Engineer: The target is a bacterial catechol 2,3-dioxygenase-like lactoylglutathione lyase family enzyme: MLGNLDARPTLGVRDLAAARAFYEGKLGLSVKDDHMPGTVVYKAGQGELFVYESRFAGTNQATAASWNAGAELGAIVAGLRAKGVAFEHYELPGMRLEGDIHVGEGMRIAWFKDPDGNILALGAGG

The starting antibody Fv, numbered sequentially along each chain, is: VH: QVQLQQSGADLVRPGASVKLSCTASGFTFTSYFIHWVKQRPEQGLEWIGRILPRDGDTKYAPKFQDKATLTADTSSNTAYLQLSSLTSEDTAVYYCGRMSKTGSWGQGTTLTVSS VL: DIVMTQSQKLMSTSVGDRVSITCKASQIILILFAWYQQKPGQSPKPLIYLITLRATGVPDRFTGSGSGTDFTLTINNVQSDDLADYFCLQGFEWPRTFGAGTKLELK

Modelled complex:
Amino acid sequence: MLGNLDARPTLGVRDLAAARAFYEGKLGLSVKDDHMPGTVVYKAGQGELFVYESRFAGTNQATAASWNAGAELGAIVAGLRAKGVAFEHYELPGMRLEGDIHVGEGMRIAWFKDPDGNILALGAGG
Amino acid sequence: QVQLQQSGADLVRPGASVKLSCTASGFTFTSYFIHWVKQRPEQGLEWIGRILPRDGDTKYAPKFQDKATLTADTSSNTAYLQLSSLTSEDTAVYYCGRMSKTGSWGQGTTLTVSS
Amino acid sequence: DIVMTQSQKLMSTSVGDRVSITCKASQIILILFAWYQQKPGQSPKPLIYLITLRATGVPDRFTGSGSGTDFTLTINNVQSDDLADYFCLQGFEWPRTFGAGTKLELK
């Protein structure tokens, strides 16, 4: 039923202005639209990323959204670091850190947070 | 200090075209959608459309697709609403605004279409 | 187009009263709902957005509630400064549509 429909990742943030500075200014996302005060829609490849103000922002400890960076993972991580993005370093079974990138099990993945603690990921290995 | 300064009242004849302006200050003009809204005294508010000044991307309500044209001039931080083939139904106050929680709407421009 | 119906066109009240203004959407619109206030001679200003969040500078005697198709703006302890028109807005579907408005006047 839903398999033929486009899913739209949806993120809560506490302050839209701070979120826009991060997602547009550091991550380089382009706005696609707004719906009303407290919302923004970003282009995300062929899909969309919806961001809205919520008092519940930052309460999850799971990855909220991820991008498949492919062969560009290292260059993207370096570029985001240059813009001041801090990368998370986790101790994970079967993986080791190579700089900011977790490597192992046939995959490479880097994690970072937005201003509200939403966990975001960049991956390669598929 | 976000401000949207709109052009003054205008009186035009039926069948003509008019171009209303909305000059922005206090924010990065290219990064925010500018919305346009029509208000008639007993008809309430009607959303006309919106534009992103950076690339000129527009979206219109179907009722206004053949009536309104939205443009933006990033060198002067000014958005424009052009209305064509004017009739008495176009007599209204027109607002430009941002969809923000701080309330960033212009003061409105009164357009009167009279023969 | 989604029709936003404000069945109360005019409401008369007194300072200190509690007033509830309602808005009904012609279909479910999720959280993409706002209230705007327009004082005489002024442009509209956001009052409540995303159903319950107060816009900047809005006192806490203004509260928004509702879900699905039925939404309410409640004004506790009405003040003379609250004389205005109140409009609902849906942002769920294009085009964006407003209710016809509810005028609040003081006795």

Analyst: All structures and outcomes here are computed predictions, not measurements, and real binding may differ.

Engineer: With H: and L: marking the binder's heavy and light chains, and target residues unprefixed, is binding better after L:Tyr49Phe/L:Leu53Asp, or not?

Analyst: No, it's predicted to be worse. In the starting design, our reference, both residues lie against Glu53, and L:Tyr49 hydrogen-bonds to it. The candidate has no reliable pose, but removing that hydroxyl and putting an acid beside Glu53 are both plausible costs.

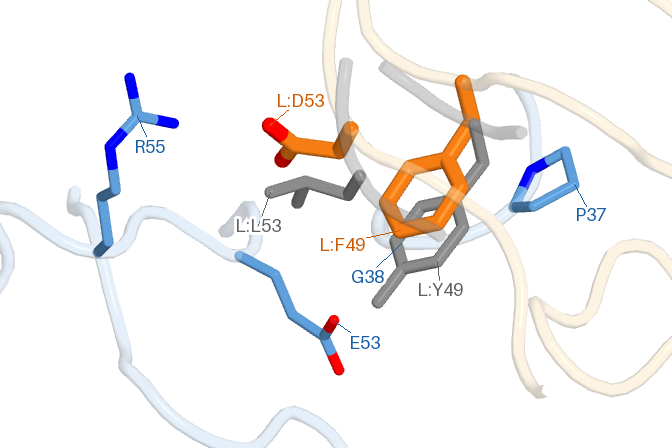
L:Tyr49Phe/L:Leu53Asp near Pro37, Gly38 and Glu53, with old side chains gray, new ones orange and target residues blue. Throughout, dashed lines are the polar contacts of just the one model drawn; the description keeps to bonds found in a majority of the models.

Engineer: How would you describe the impact of L:Leu32Ile/L:Leu53Met?

Analyst: Strongly negative, the prediction says. L:Leu32 rests against His35 and Met36, and L:Leu53 against Glu53. The new contacts are uncertain, though isoleucine branches closer to the backbone and may fit poorly.

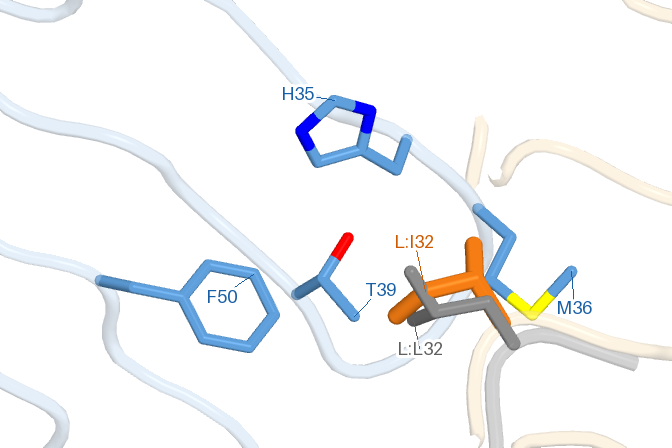
L:Leu32Ile beside the target's His35 and Met36.

Engineer: Would ordering H:Ser100Asn/L:Gly91Ser give me a better binder?

Analyst: No, expect a far worse one. H:Ser100 only grazes Pro37, while L:Gly91 hydrogen-bonds to His35 through its backbone. The candidate can't be placed reliably, but a side chain at L:91 might crowd that bond.

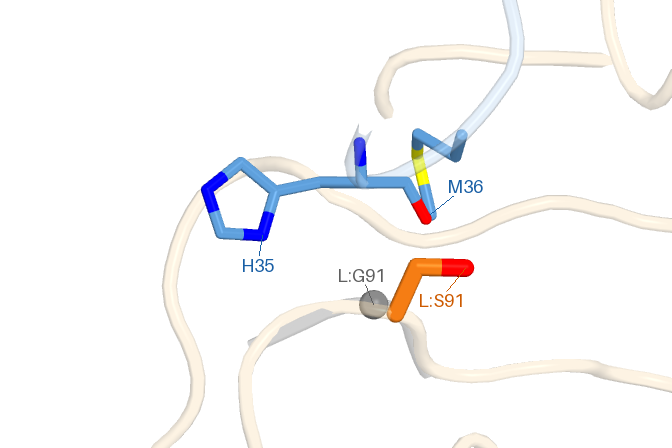
L:Gly91Ser laid onto the reference pose, by His35 and Met36.

Engineer: Rate H:Ser31Asp/L:Leu50Phe: helps, hurts, or neutral?

Analyst: Hurts badly, as modelled. H:Ser31 makes a backbone hydrogen bond to Arg20, and L:Leu50 nestles among Met36, Gly38, Thr39, Tyr52 and Glu53. A rigid ring may be too bulky there, although no dependable pose shows it.

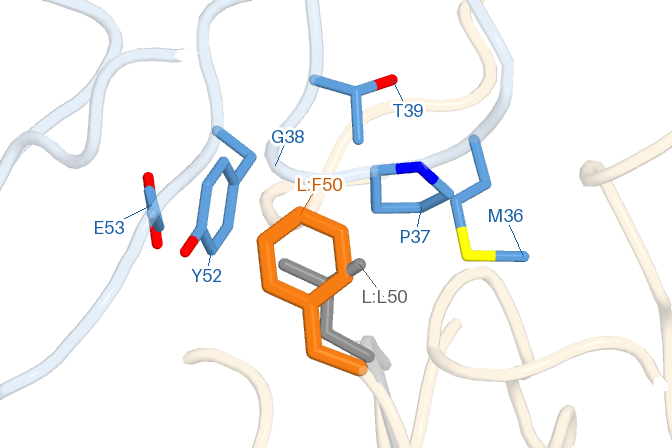
L:Leu50Phe overlaid on the reference pose, among Met36, Gly38, Thr39 and Tyr52.

Engineer: Imagine the reference with only H:Lys101Ser/L:Leu53Phe changed. How would its affinity compare?

Analyst: Lower predicted affinity. H:Lys101 forms salt bridges with Asp15 and Glu53, whereas serine just brushes Pro37. At L:53, contact shifts from Glu53 to Ser54 and Arg55, which probably doesn't repay the lost charge pairing.

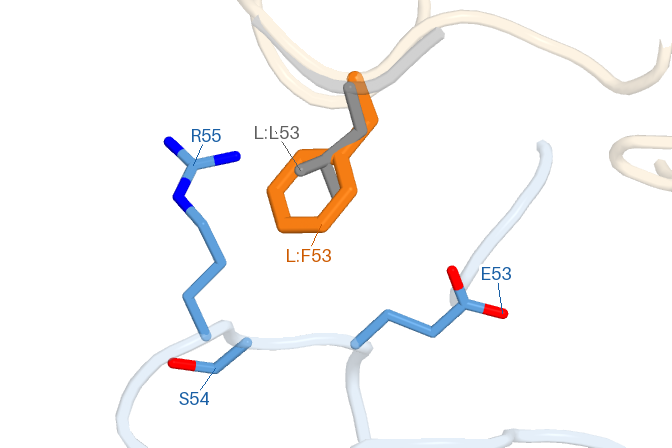
L:Leu53Phe with the target's Glu53, Ser54 and Arg55.

Engineer: Is binding better after H:Lys101Arg/L:Leu32Pro/L:Trp94Gly, or not?

Analyst: No, it's computed to be much worse, with no trustworthy pose. Arginine keeps the charge, but proline could distort the loop against His35 and Met36, and glycine removes the ring lying on Asp33. Their effects can't be separated.

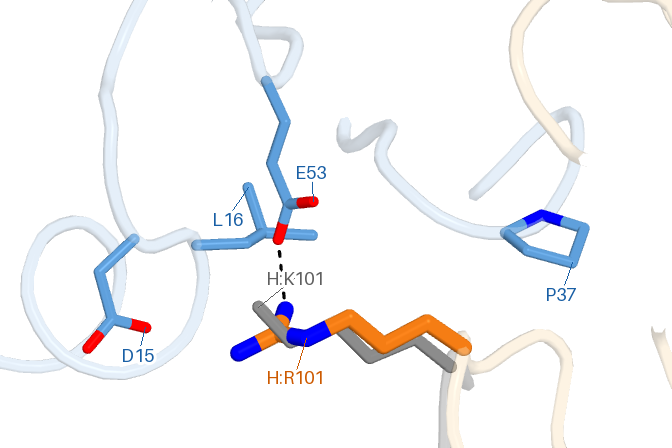
H:Lys101Arg near the target's Asp15 and Glu53.

Engineer: What impact does H:Asp55Phe/L:Phe33Met have?

Analyst: Negative, by the prediction. H:55 loses a faint contact with Lys43, and L:33 skims Met36 either way. Such marginal contacts don't explain the decline.

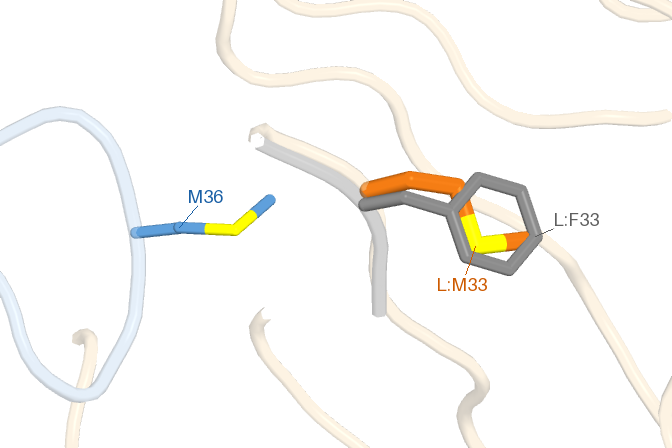
L:Phe33Met next to the target's Met36.

Engineer: Would I get a better binder by ordering H:Asp57Ser/L:Leu53Phe/L:Leu89Ala?

Analyst: No, a worse one is predicted. H:57 loses its slight touch on Lys32, and L:89 stays at the edge of Met36. L:Phe53 keeps Glu53 and adds Ser54 and Arg55, while L:Thr52 gains hydrogen bonding to Arg55. However, L:Arg96 loses a hydrogen bond to His35, so gains at the rim may come at the centre's expense.

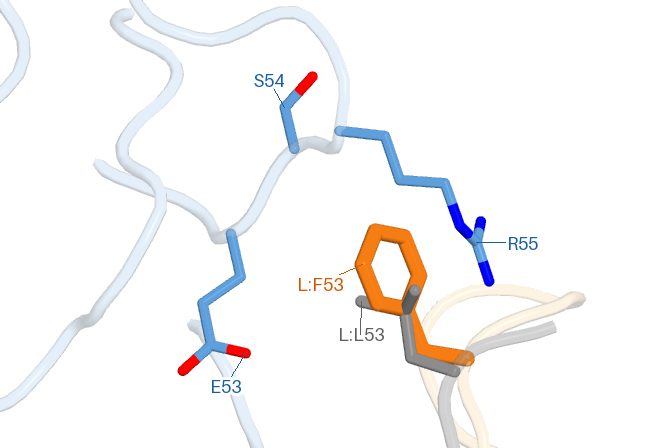
L:Leu53Phe alongside Glu53, Ser54 and Arg55 of the target.

Engineer: Does H:Lys101Arg/L:Leu50Tyr help, hurt, or do neither?

Analyst: It hurts predicted binding severely, and the pose is unresolved. As with phenylalanine, a ring may overfill L:Leu50's niche by Met36 and Gly38. Arginine could also pair less well than lysine with Asp15 and Glu53.

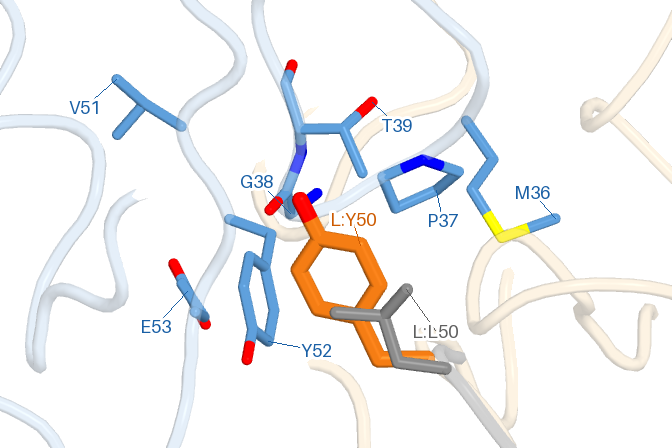
L:Leu50Tyr superimposed on the reference pose, near Met36, Gly38, Thr39 and Tyr52.

Engineer: Suppose a candidate differs only by H:Phe33Pro/H:Met99Gly/H:Thr102Asp. How does its affinity compare?

Analyst: Higher, as computed, so it becomes the reference. H:Pro33 keeps phenylalanine's contacts with Asp33 and Asp34 but gives up Val31 and Lys32, and H:Leu52 picks up Lys32. H:Gly99 hardly reaches Asp34, Met36 and Pro37, where methionine packed, and H:102 makes no lasting contact before or after. The contacts don't explain the gain; loop shape might.

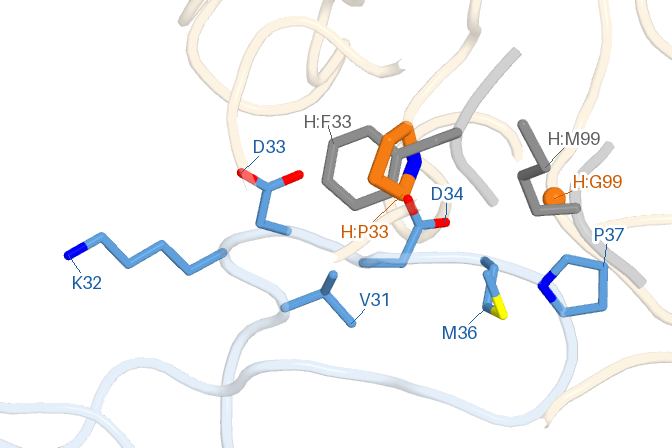
H:Phe33Pro/H:Met99Gly with the target's Val31, Lys32, Asp33, Asp34, Met36 and Pro37.

Engineer: Is binding better after adding H:Tyr32Trp/H:Gly99Arg, or not?

Analyst: Better, yes, in the prediction, and both carry forward. Tryptophan takes over tyrosine's contact with Arg20, and H:Arg99 fills the space against Asp34, Met36 and Pro37. A broader ring or positive charge near Asp34 may outweigh the losses: H:Lys59's salt bridge to Asp33 and L:Arg96's hydrogen bonds to His35.

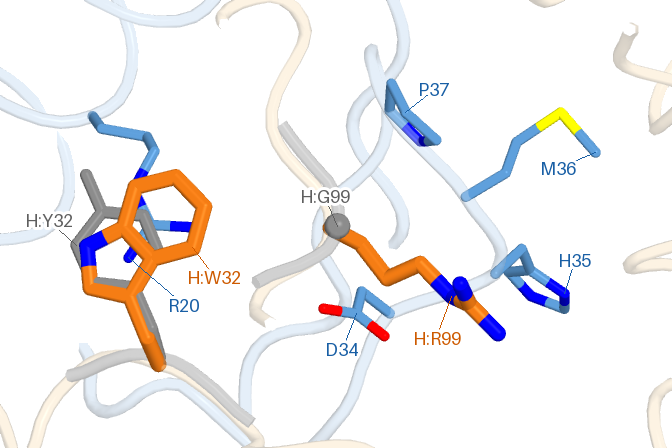
H:Tyr32Trp/H:Gly99Arg with the target's Arg20, Asp34, Met36 and Pro37.

Engineer: How would you describe the effect of L:Leu50Tyr/L:Trp94Arg/L:Arg96Asn?

Analyst: Very negative, as modelled, with no credible placement. The mutations put a ring into L:Leu50's niche again, remove the tryptophan against Asp33, and shorten the residue that hydrogen-bonds to Asp34's backbone. Any could contribute.

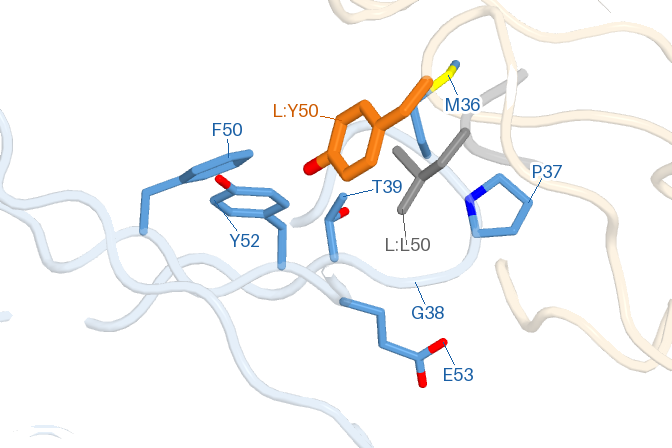
L:Leu50Tyr amid the target's Met36, Gly38 and Thr39.

Engineer: Would ordering L:Tyr49Trp/L:Gly91Ile improve on what I have?

Analyst: No, expect a much weaker binder. L:Tyr49 covers Pro37 and Gly38 and hydrogen-bonds to Glu53, while L:Gly91's backbone holds His35. The new arrangement is unclear, but both sites may lack room for added bulk.

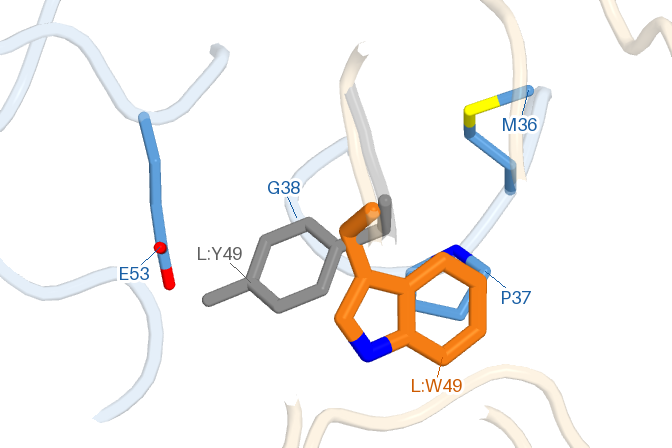
L:Tyr49Trp placed on the reference pose, by Pro37, Gly38 and Glu53.

Engineer: Rate H:Arg50His/H:Arg99Met/H:Lys101Leu: helps, hurts, or neutral?

Analyst: Hurts greatly, by the prediction. H:50's salt bridge with Asp33 becomes a hydrogen bond, H:99 loses its packing against Pro37, and H:101 trades its Glu53 salt bridge for contact with Pro37. Stripping positive charge opposite an acidic surface is the likely cost, even though L:Arg96 now pairs with Asp33 and the light chain gains packing on Met36 and Pro37.

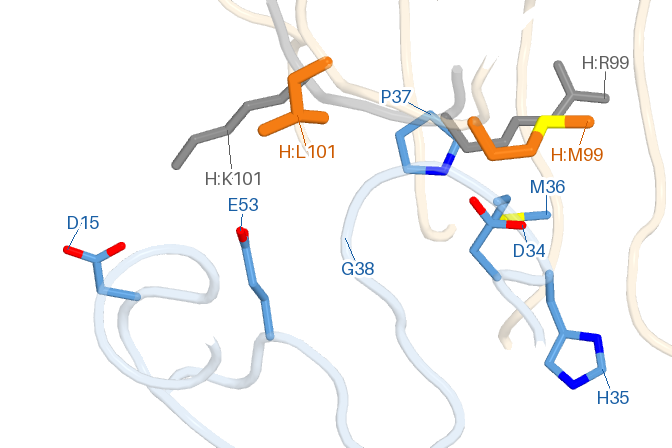
H:Arg99Met/H:Lys101Leu near the target's Asp34, Met36, Pro37 and Glu53.

Engineer: Picture the reference with just H:Pro33Ala/H:Arg54Asn/L:Tyr49Ile. Where does its affinity stand?

Analyst: Lower, as computed. H:Ala33 retains only a trace of proline's packing, on Asp34, and H:54 stays peripheral near Ser30. L:Ile49 keeps Pro37 but loses Gly38 and Glu53, and L:Leu50 also leaves Gly38. A new hydrogen bond from H:Arg99 to His35's backbone and packing of H:Lys101 against Glu53 apparently don't compensate.

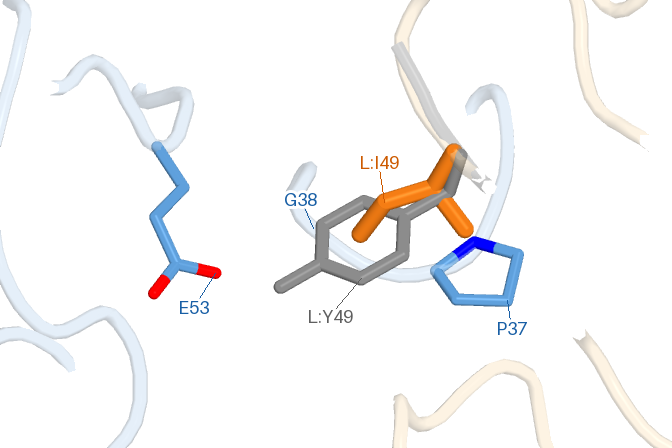
L:Tyr49Ile beside the target's Pro37, Gly38 and Glu53.

Engineer: Is binding better with H:Arg99Tyr/L:Trp94Tyr, or not?

Analyst: Yes, it's predicted to be better, making this the reference. H:Tyr99 keeps Asp34, Met36 and Pro37 and adds His35, so positive charge seems unnecessary there. L:Tyr94 still lies against Asp33 and now hydrogen-bonds to it. Either or both could account for the gain.

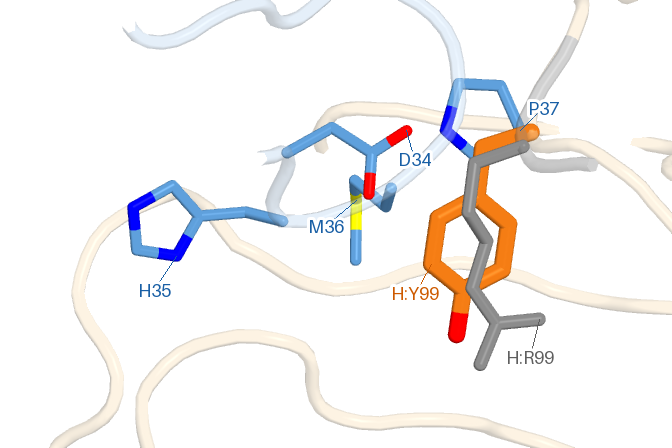
H:Arg99Tyr with the target's Asp34, His35, Met36 and Pro37.

Engineer: What is the impact of H:Pro33Leu/H:Ser100Asn?

Analyst: Negligible, as modelled, so the reference stays. Leucine meets Asp33 and Asp34 as proline does, and H:100 still only grazes Pro37. That hints that L:Gly91Ser drove the earlier drop when paired with H:Ser100Asn, though the background differs.

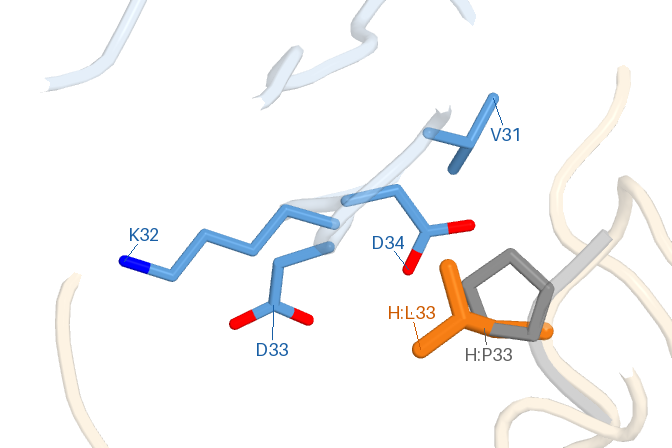
H:Pro33Leu near the target's Asp33 and Asp34.

Engineer: Which design comes out best overall?

Analyst: The one carrying H:Tyr32Trp/H:Phe33Pro/H:Met99Tyr/H:Thr102Asp/L:Trp94Tyr, which has a confidently modelled interface and is predicted to bind far better than the start: VH: QVQLQQSGADLVRPGASVKLSCTASGFTFTSWPIHWVKQRPEQGLEWIGRILPRDGDTKYAPKFQDKATLTADTSSNTAYLQLSSLTSEDTAVYYCGRYSKDGSWGQGTTLTVSS VL: DIVMTQSQKLMSTSVGDRVSITCKASQIILILFAWYQQKPGQSPKPLIYLITLRATGVPDRFTGSGSGTDFTLTINNVQSDDLADYFCLQGFEYPRTFGAGTKLELK

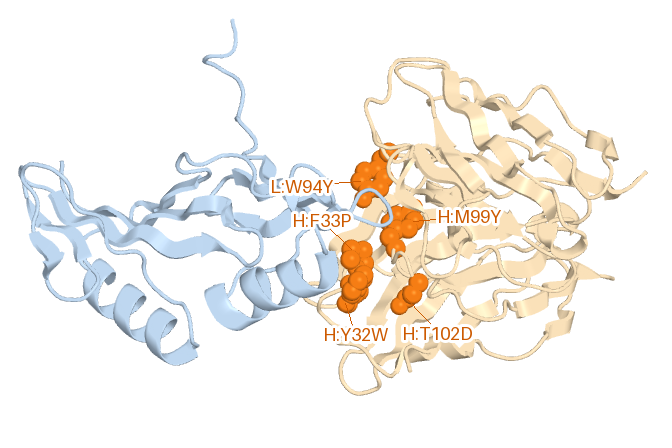
The final complex, with the target pale blue, the binder pale orange and side chains changed from the start as orange spheres.

Engineer: So what does this target want from a binder?

Analyst: Mutations always come in groups here, so individual preferences are inferences. The predictions favor a close fit around the loop from Asp33 to Gly38, with positive charges or hydrogen-bond donors facing the target's acids: H:Arg50 and L:Tyr94 for Asp33, H:His35 for Asp34, and H:Lys101 and L:Tyr49 for Glu53. They also favor tyrosine at H:99 along that loop, an aromatic ring at H:32 against Arg20, proline or leucine at H:33, and leucines at L:32, L:50 and L:53.

They disfavor rings at L:50, a side chain at L:91, replacing L:Tyr49, and removing the positive charges that pair with Asp33 and Glu53.